# Side-chain swaps in a minibinder against bacterial ferredoxin

Target, bacterial ferredoxin (possibly one domain of it): MSHHLTEAVKACITACDECATECGNCFTHMVGKESSNDCPACCIECAAMCRMCADAMARNSPFQKEICALCAKICDWCAEQCDAHDMDHCKRCAEACRRCAEACRSMGG

Starting minibinder, 92 residues: GALEALAAFSEEAIEEAEGFSGEDMDNAFDLYQALAQEAFDRMSEALRGASEEEAEEVLEIYMREMRALFRFQRRALRNSPSFRRRMVRALS

Structure prediction before any mutation:
Amino acid sequence: MSHHLTEAVKACITACDECATECGNCFTHMVGKESSNDCPACCIECAAMCRMCADAMARNSPFQKEICALCAKICDWCAEQCDAHDMDHCKRCAEACRRCAEACRSMGG
Amino acid sequence: GALEALAAFSEEAIEEAEGFSGEDMDNAFDLYQALAQEAFDRMSEALRGASEEEAEEVLEIYMREMRALFRFQRRALRNSPSFRRRMVRALS
Repeated sequence: MSHHLTEAVKACITACDECATECGNCFTHMVGKESSNDCPACCIECAAMCRMCADAMARNSPFQKEICALCAKICDWCAEQCDAHDMDHCKRCAEACRRCAEACRSMGG
Repeated sequence: GALEALAAFSEEAIEEAEGFSGEDMDNAFDLYQALAQEAFDRMSEALRGASEEEAEEVLEIYMREMRALFRFQRRALRNSPSFRRRMVRALS
């Protein structure tokens, strides 16, 4: 039986979980407020994708590389949207999204 | 074949998302969640049998569907206090 949960896989799962948490926090603080871009709506998509990606890796899904590649793209988008807002929860979210995107890209490489 | 079936289901889901009016936005959260989960499940199952070339097309189909769902989500966030409350709860 091969050991799937290597340190690299666990680090990526952690990055996805942290990203989902920060996206949820950003959404909660921004919902209902005026926004000129896709924040905080993008946080819904990013949080959901990060949870799906973490779950796929935890289950050793045969599709995890494809799911991670998609997650990285969504995280890049969300980071860009949140970077446009100069608030602590938006900055934390953007940073978590960038870390998650980088980790997810490494899972495809 | 399988890609044609995936595209057909995806187009049906897109039509449902785009046709959803503000008249029944109290049900928007449940519909959004169902459509989002179904889109992901269809993509995941389609990848199961896909060649490397087909996988790219599968992801393209999924992304088109997700863009339509994002437009739906934006309308729901704007027009439905219940959608906002339930989404906060779901993400907390």

The site was mostly helical. Binder helix 2 lay against target Ile44, Met52, Phe63 and Ile67; helix 3 ran across target Leu70, Trp77 and Ala41; and helix 4 covered target Phe27 and Val31. Amid this nonpolar surface, target Glu45 hydrogen-bonded with binder Tyr32 and Gln73, while target Asp38 formed a salt bridge with binder Arg74.

The structures were modeled, not measured, so every effect on binding is a prediction. Each candidate was built from and compared with the parent, the best design up to that point. Residues belong to the binder unless marked as the target's.

## 1. Positions 40 and 62

With leucine in place of both Phe40 and Tyr62, the candidate came out far behind in the prediction. Phe40 on helix 2 had rested on target Met52 and Ile67, and Tyr62 on helix 3 on target Leu70. No reliable complex emerged. The leucines may have underfilled this hydrophobic patch, though neither swap was isolated.

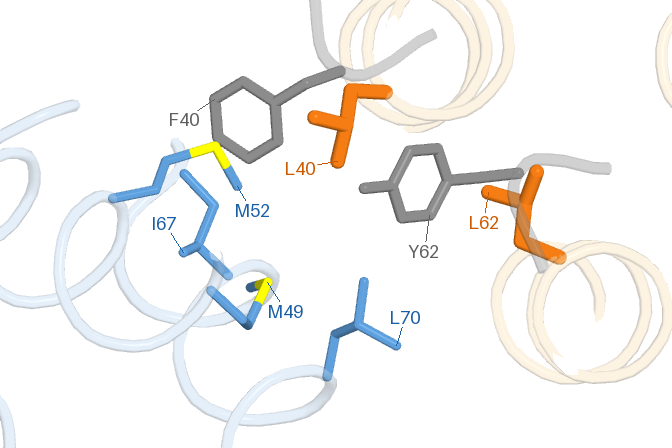
Leucines (orange) in place of Phe40 and Tyr62 (gray), with target Met49, Met52, Ile67 and Leu70 (blue). Only one of the repeated predictions is pictured each time, with dashes for its possible hydrogen bonds; some don't hold up in repeat predictions, and the text doesn't count them.

## 2. Positions 74 and 84

Isoleucine in place of Arg74, with valine in place of Arg84, underperformed heavily in silico. Arg74 on helix 3 had paired with target Asp38, and Arg84 on helix 4 had touched target Val31. Losing the salt bridge was a plausible cost, but the binder's placement was too uncertain to tell.

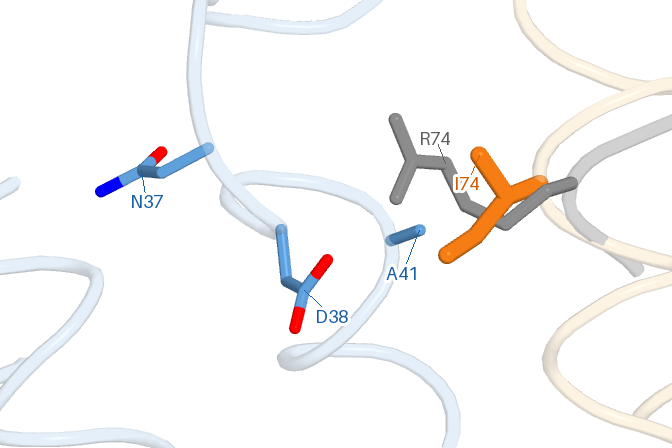
Isoleucine in place of Arg74, near target Asn37, Asp38 and Ala41.

## 3. Position 84

Histidine in place of Arg84 fell far behind in the prediction and gave no dependable binding geometry. The short ring perhaps could not reproduce arginine's reach toward target Val31.

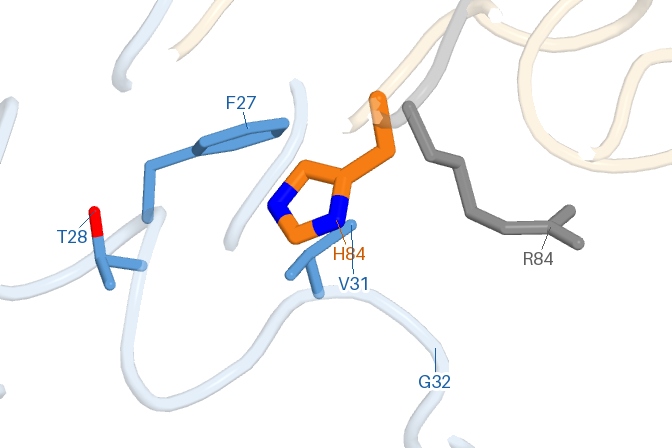
Histidine in place of Arg84, overlaid on the parent's pose near target Phe27 and Val31.

## 4. Positions 77 and 84

This candidate carried tyrosine in place of Leu77 and methionine in place of Arg84, and it greatly underperformed in silico. Leu77 on helix 3 had nestled among target Phe27, Ala41 and Ile44. Tyrosine might have crowded that space, but there was no trustworthy pose, and either swap could have been responsible.

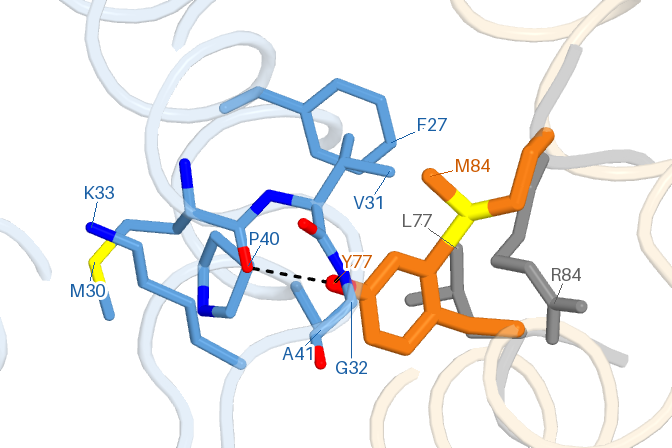
Tyrosine and methionine in place of Leu77 and Arg84, near target Phe27, Val31 and Ala41.

## 5. Position 70

Asparagine in place of Phe70 came out far behind in the prediction. From helix 3, the ring had spanned target Asp38, Ala41, Glu45 and Trp77. A small polar amide probably could not cover that area, and the binder was no longer placed with confidence.

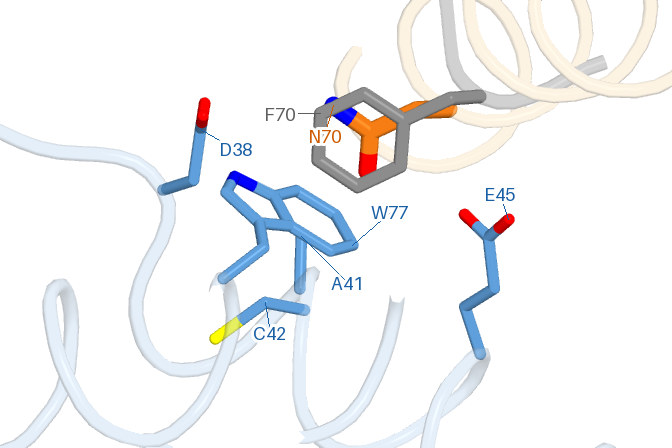
Asparagine in place of Phe70, near target Asp38, Ala41, Glu45 and Trp77.

## 6. Position 84

Lysine in place of Arg84 underperformed by a wide margin in silico. It kept both the positive charge and the contact with target Val31, so the contacts did not explain the drop. The starting design remained the parent.

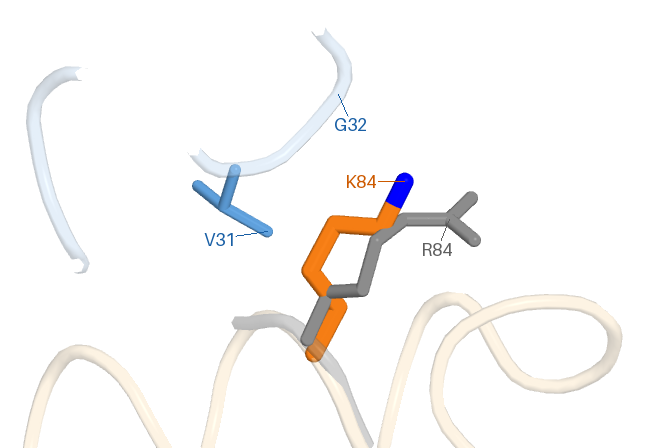
Lysine in place of Arg84, beside target Val31 and Gly32.

## 7. Position 48

Phenylalanine in place of Arg48 outperformed the parent in silico. Both side chains met target Phe63 from the loop after helix 2, but an aromatic ring likely made a better partner for it. Met43 also gained contact with target Leu70. The swap was carried forward.

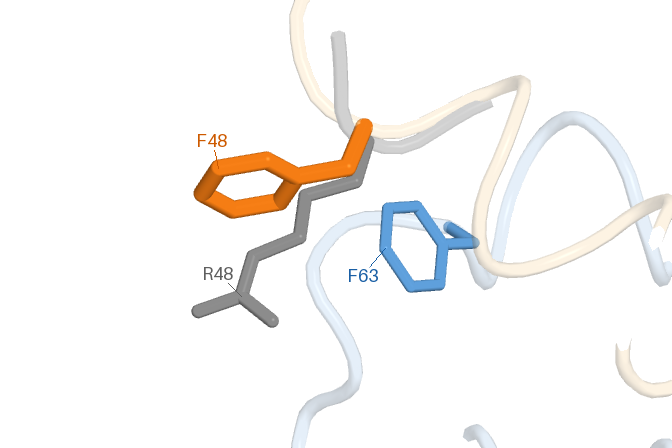
Phenylalanine in place of Arg48, beside target Phe63.

## 8. Positions 44 and 67

Glutamate in place of Ser44, with phenylalanine in place of Arg67, came out ahead in the prediction. Ser44 on helix 2 had only grazed target Phe63. The longer glutamate formed a salt bridge with target Arg59, hydrogen-bonded to target Ser61 and lay against target Phe63 and Ile67. On helix 3, Arg67 had lacked a lasting partner, whereas Phe67 met target Trp77. Either could have supplied the gain, and both were kept.

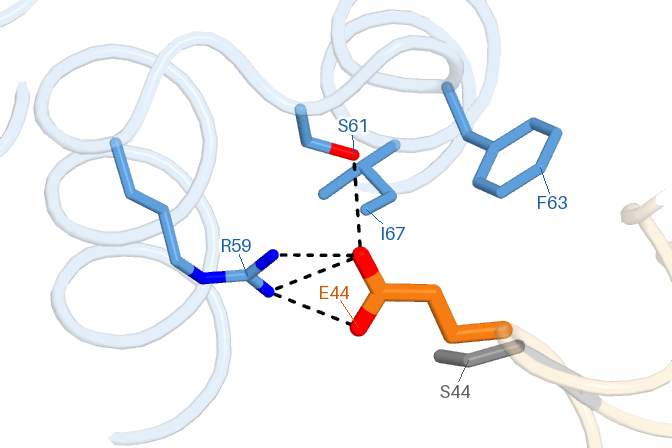
Glutamate in place of Ser44, with target Arg59, Ser61, Phe63 and Ile67.

## 9. Position 62

With valine in place of Tyr62, the candidate underperformed in silico. Tyrosine had covered target Met49 and Leu70, while valine, probably too short, only brushed the latter. Leu59 also lost target Leu70, although Met66 picked it up.

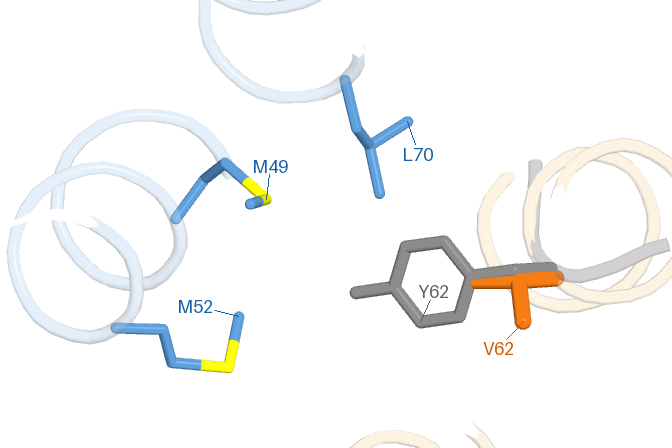
Valine in place of Tyr62, near target Met49, Met52 and Leu70.

## 10. Positions 32 and 66

Histidine in place of Tyr32, with isoleucine in place of Met66, finished about level in the prediction. His32 on helix 2 kept the hydrogen bond to target Glu45 but gave up packing against target Ile44. Met66 on helix 3 had contacted target Glu45 and Ile74; isoleucine scarcely reached the latter. These losses seemed tolerable, but the parent stayed unchanged.

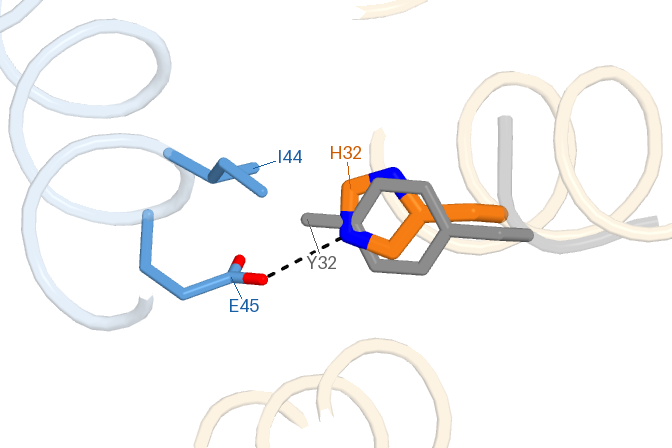
Histidine in place of Tyr32, beside target Ile44 and Glu45.

## 11. Positions 32 and 47

Lysine in place of Tyr32, plus isoleucine in place of Leu47, underperformed sharply in silico. Lys32 formed a salt bridge with target Glu45 and left target Ile44. Further along helix 2, Ile47 held target Phe63 but lost target Glu66. Lysine's flexibility or isoleucine's branching near the backbone may have hurt; a new salt bridge did not guarantee a gain.

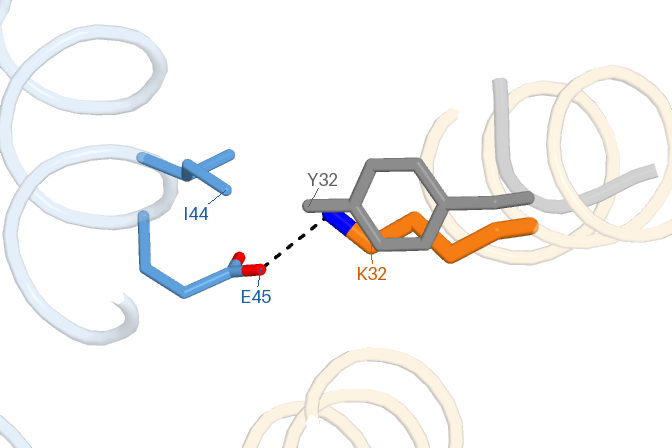
Lysine in place of Tyr32, beside target Ile44 and Glu45.

## 12. Positions 32 and 91

The candidate with histidine in place of Tyr32 and methionine in place of Leu91 outperformed the parent in silico. His32 again kept only the bond to target Glu45. Met91 on helix 4 retained target Gly24, Phe27 and Ile44 and extended to target Ala47, although some packing elsewhere was lost. Its longer reach was a plausible source of the gain, but it was never tested alone. Both swaps entered the parent.

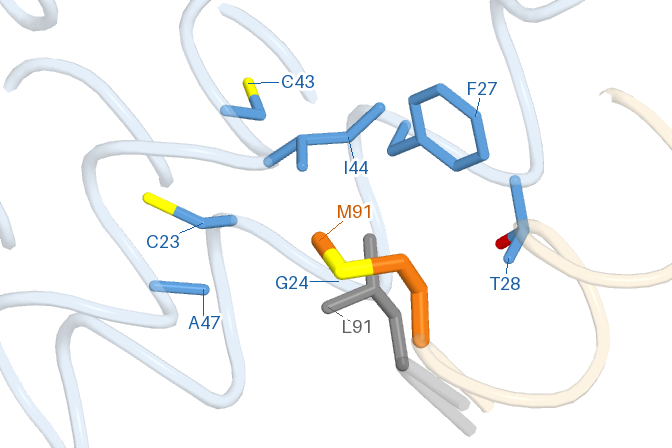
Methionine in place of Leu91, among target Gly24, Phe27, Ile44 and Ala47.

## 13. Positions 48 and 55

Proline in place of Phe48, with phenylalanine in place of Ala55, landed far behind in the prediction. Pro48 still touched target Phe63, and Phe55 on helix 3 reached target Glu66, which alanine had not, while Leu59 lost it. These modest shifts explained little; proline may have strained the loop.

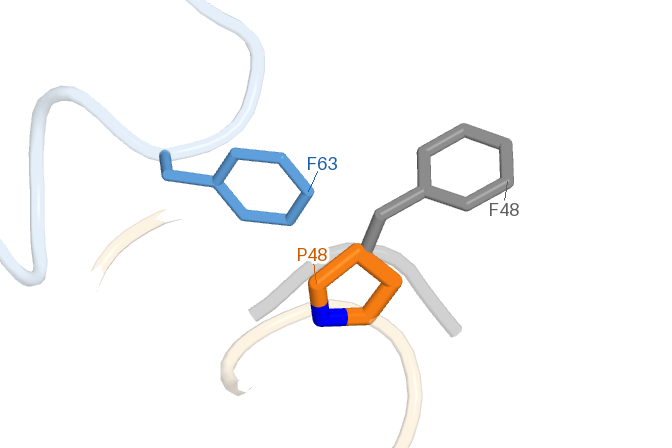
Proline in place of Phe48, beside target Phe63.

## 14. Positions 55 and 59

Phenylalanine in place of Ala55, with glutamate in place of Leu59, roughly matched the parent in silico. Phe55 gained target Phe63 and Glu66. One turn along helix 3, Glu59 kept target Leu70, lost target Glu66 and formed a salt bridge with target Lys73. The added contacts brought no net benefit, and neither swap was kept.

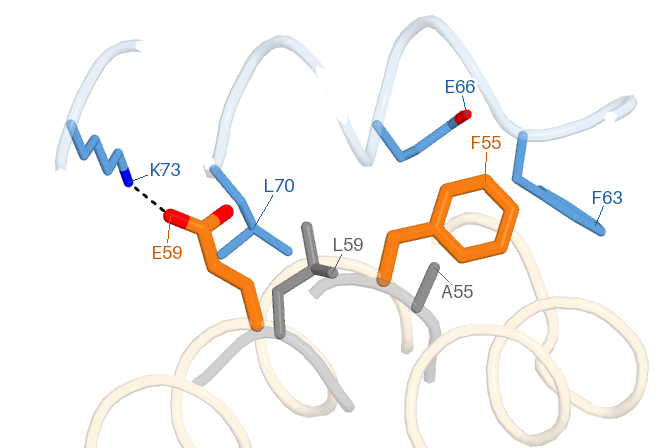
Phenylalanine and glutamate in place of Ala55 and Leu59, with target Phe63, Glu66, Leu70 and Lys73.

## 15. Position 48

Proline in place of Phe48, this time alone, underperformed severely in silico. The ring that had met target Phe63 was gone, and the model settled on no convincing arrangement. Proline could therefore have accounted for the drop in candidate 13, perhaps through lost aromatic packing or a stiffer backbone.

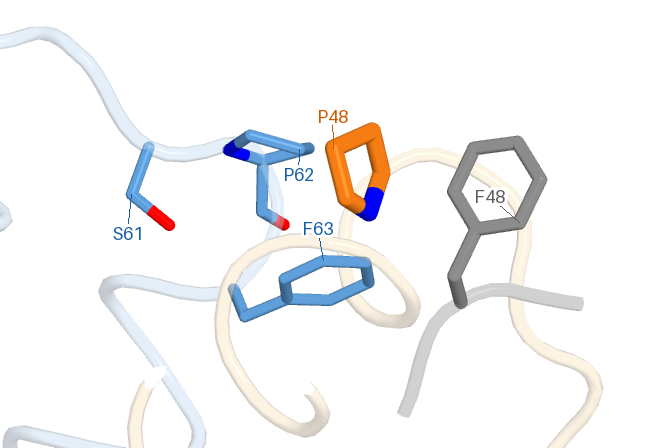
Proline in place of Phe48, overlaid on the parent's pose near target Ser61, Pro62 and Phe63.

## 16. Position 62

Alanine in place of Tyr62 came out far behind in the prediction. Tyrosine had leaned on target Leu70; alanine made no lasting contact, and Leu59 lost that residue too. Together with the valine result, this suggested that the position needed bulk.

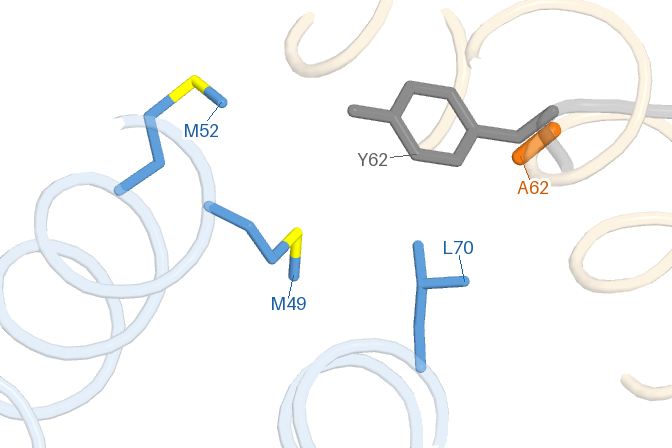
Alanine in place of Tyr62, near target Met49, Met52 and Leu70.

## 17. Positions 73 and 74

With tryptophan in place of Gln73 and glutamine in place of Arg74, the candidate greatly underperformed in silico. Gln73 on helix 3 had hydrogen-bonded to target Glu45 and the backbone of target Ala41, whereas tryptophan found no steady partner. Gln74 still touched target Ala41 but lacked the salt bridge to target Asp38. Dismantling this polar network was the likely cost, though the swaps were not separated.

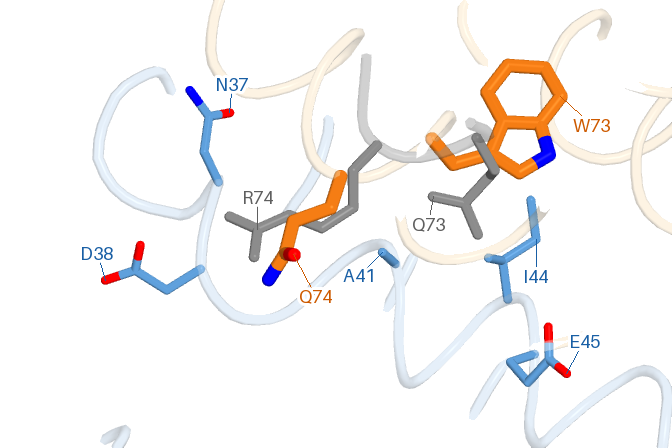
Tryptophan and glutamine in place of Gln73 and Arg74, near target Asp38, Ala41, Ile44 and Glu45.

## The resulting design and the target's preferences

Candidate 12 was the best overall, far ahead of the start in the prediction and with a confidently modeled interface. It carried the new residues His32, Glu44, Phe48, Phe67 and Met91.

Final sequence: GALEALAAFSEEAIEEAEGFSGEDMDNAFDLHQALAQEAFDRMEEALFGASEEEAEEVLEIYMREMFALFRFQRRALRNSPSFRRRMVRAMS

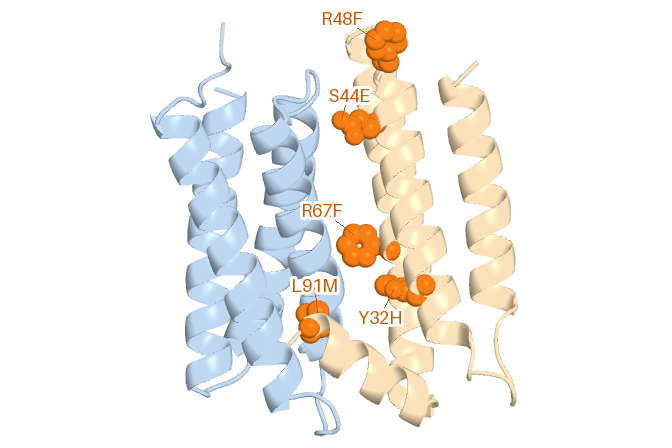
The final complex, with the target pale blue, the binder pale orange and the side chains changed from the start as orange spheres.

The predictions favored large hydrophobic side chains across the site: Phe48 against target Phe63, Tyr62 against target Leu70, and Phe70 between target Ala41 and Trp77. Paired swaps gave less direct support to Phe40 on target Met52 and Ile67, Phe67 on target Trp77, and Leu77 and Met91 around target Phe27 and Ile44.

The favored design also matched the target's charges, with Glu44 facing target Arg59, Arg74 facing target Asp38, and the hydrogen-bond donors His32 and Gln73 facing target Glu45. Position 84 preferred arginine even to lysine, for unclear reasons. The predictions argued against shrinking the rings at positions 62 and 70, putting proline at 48, disrupting the polar pair at 73 and 74, or assuming that any added salt bridge would help.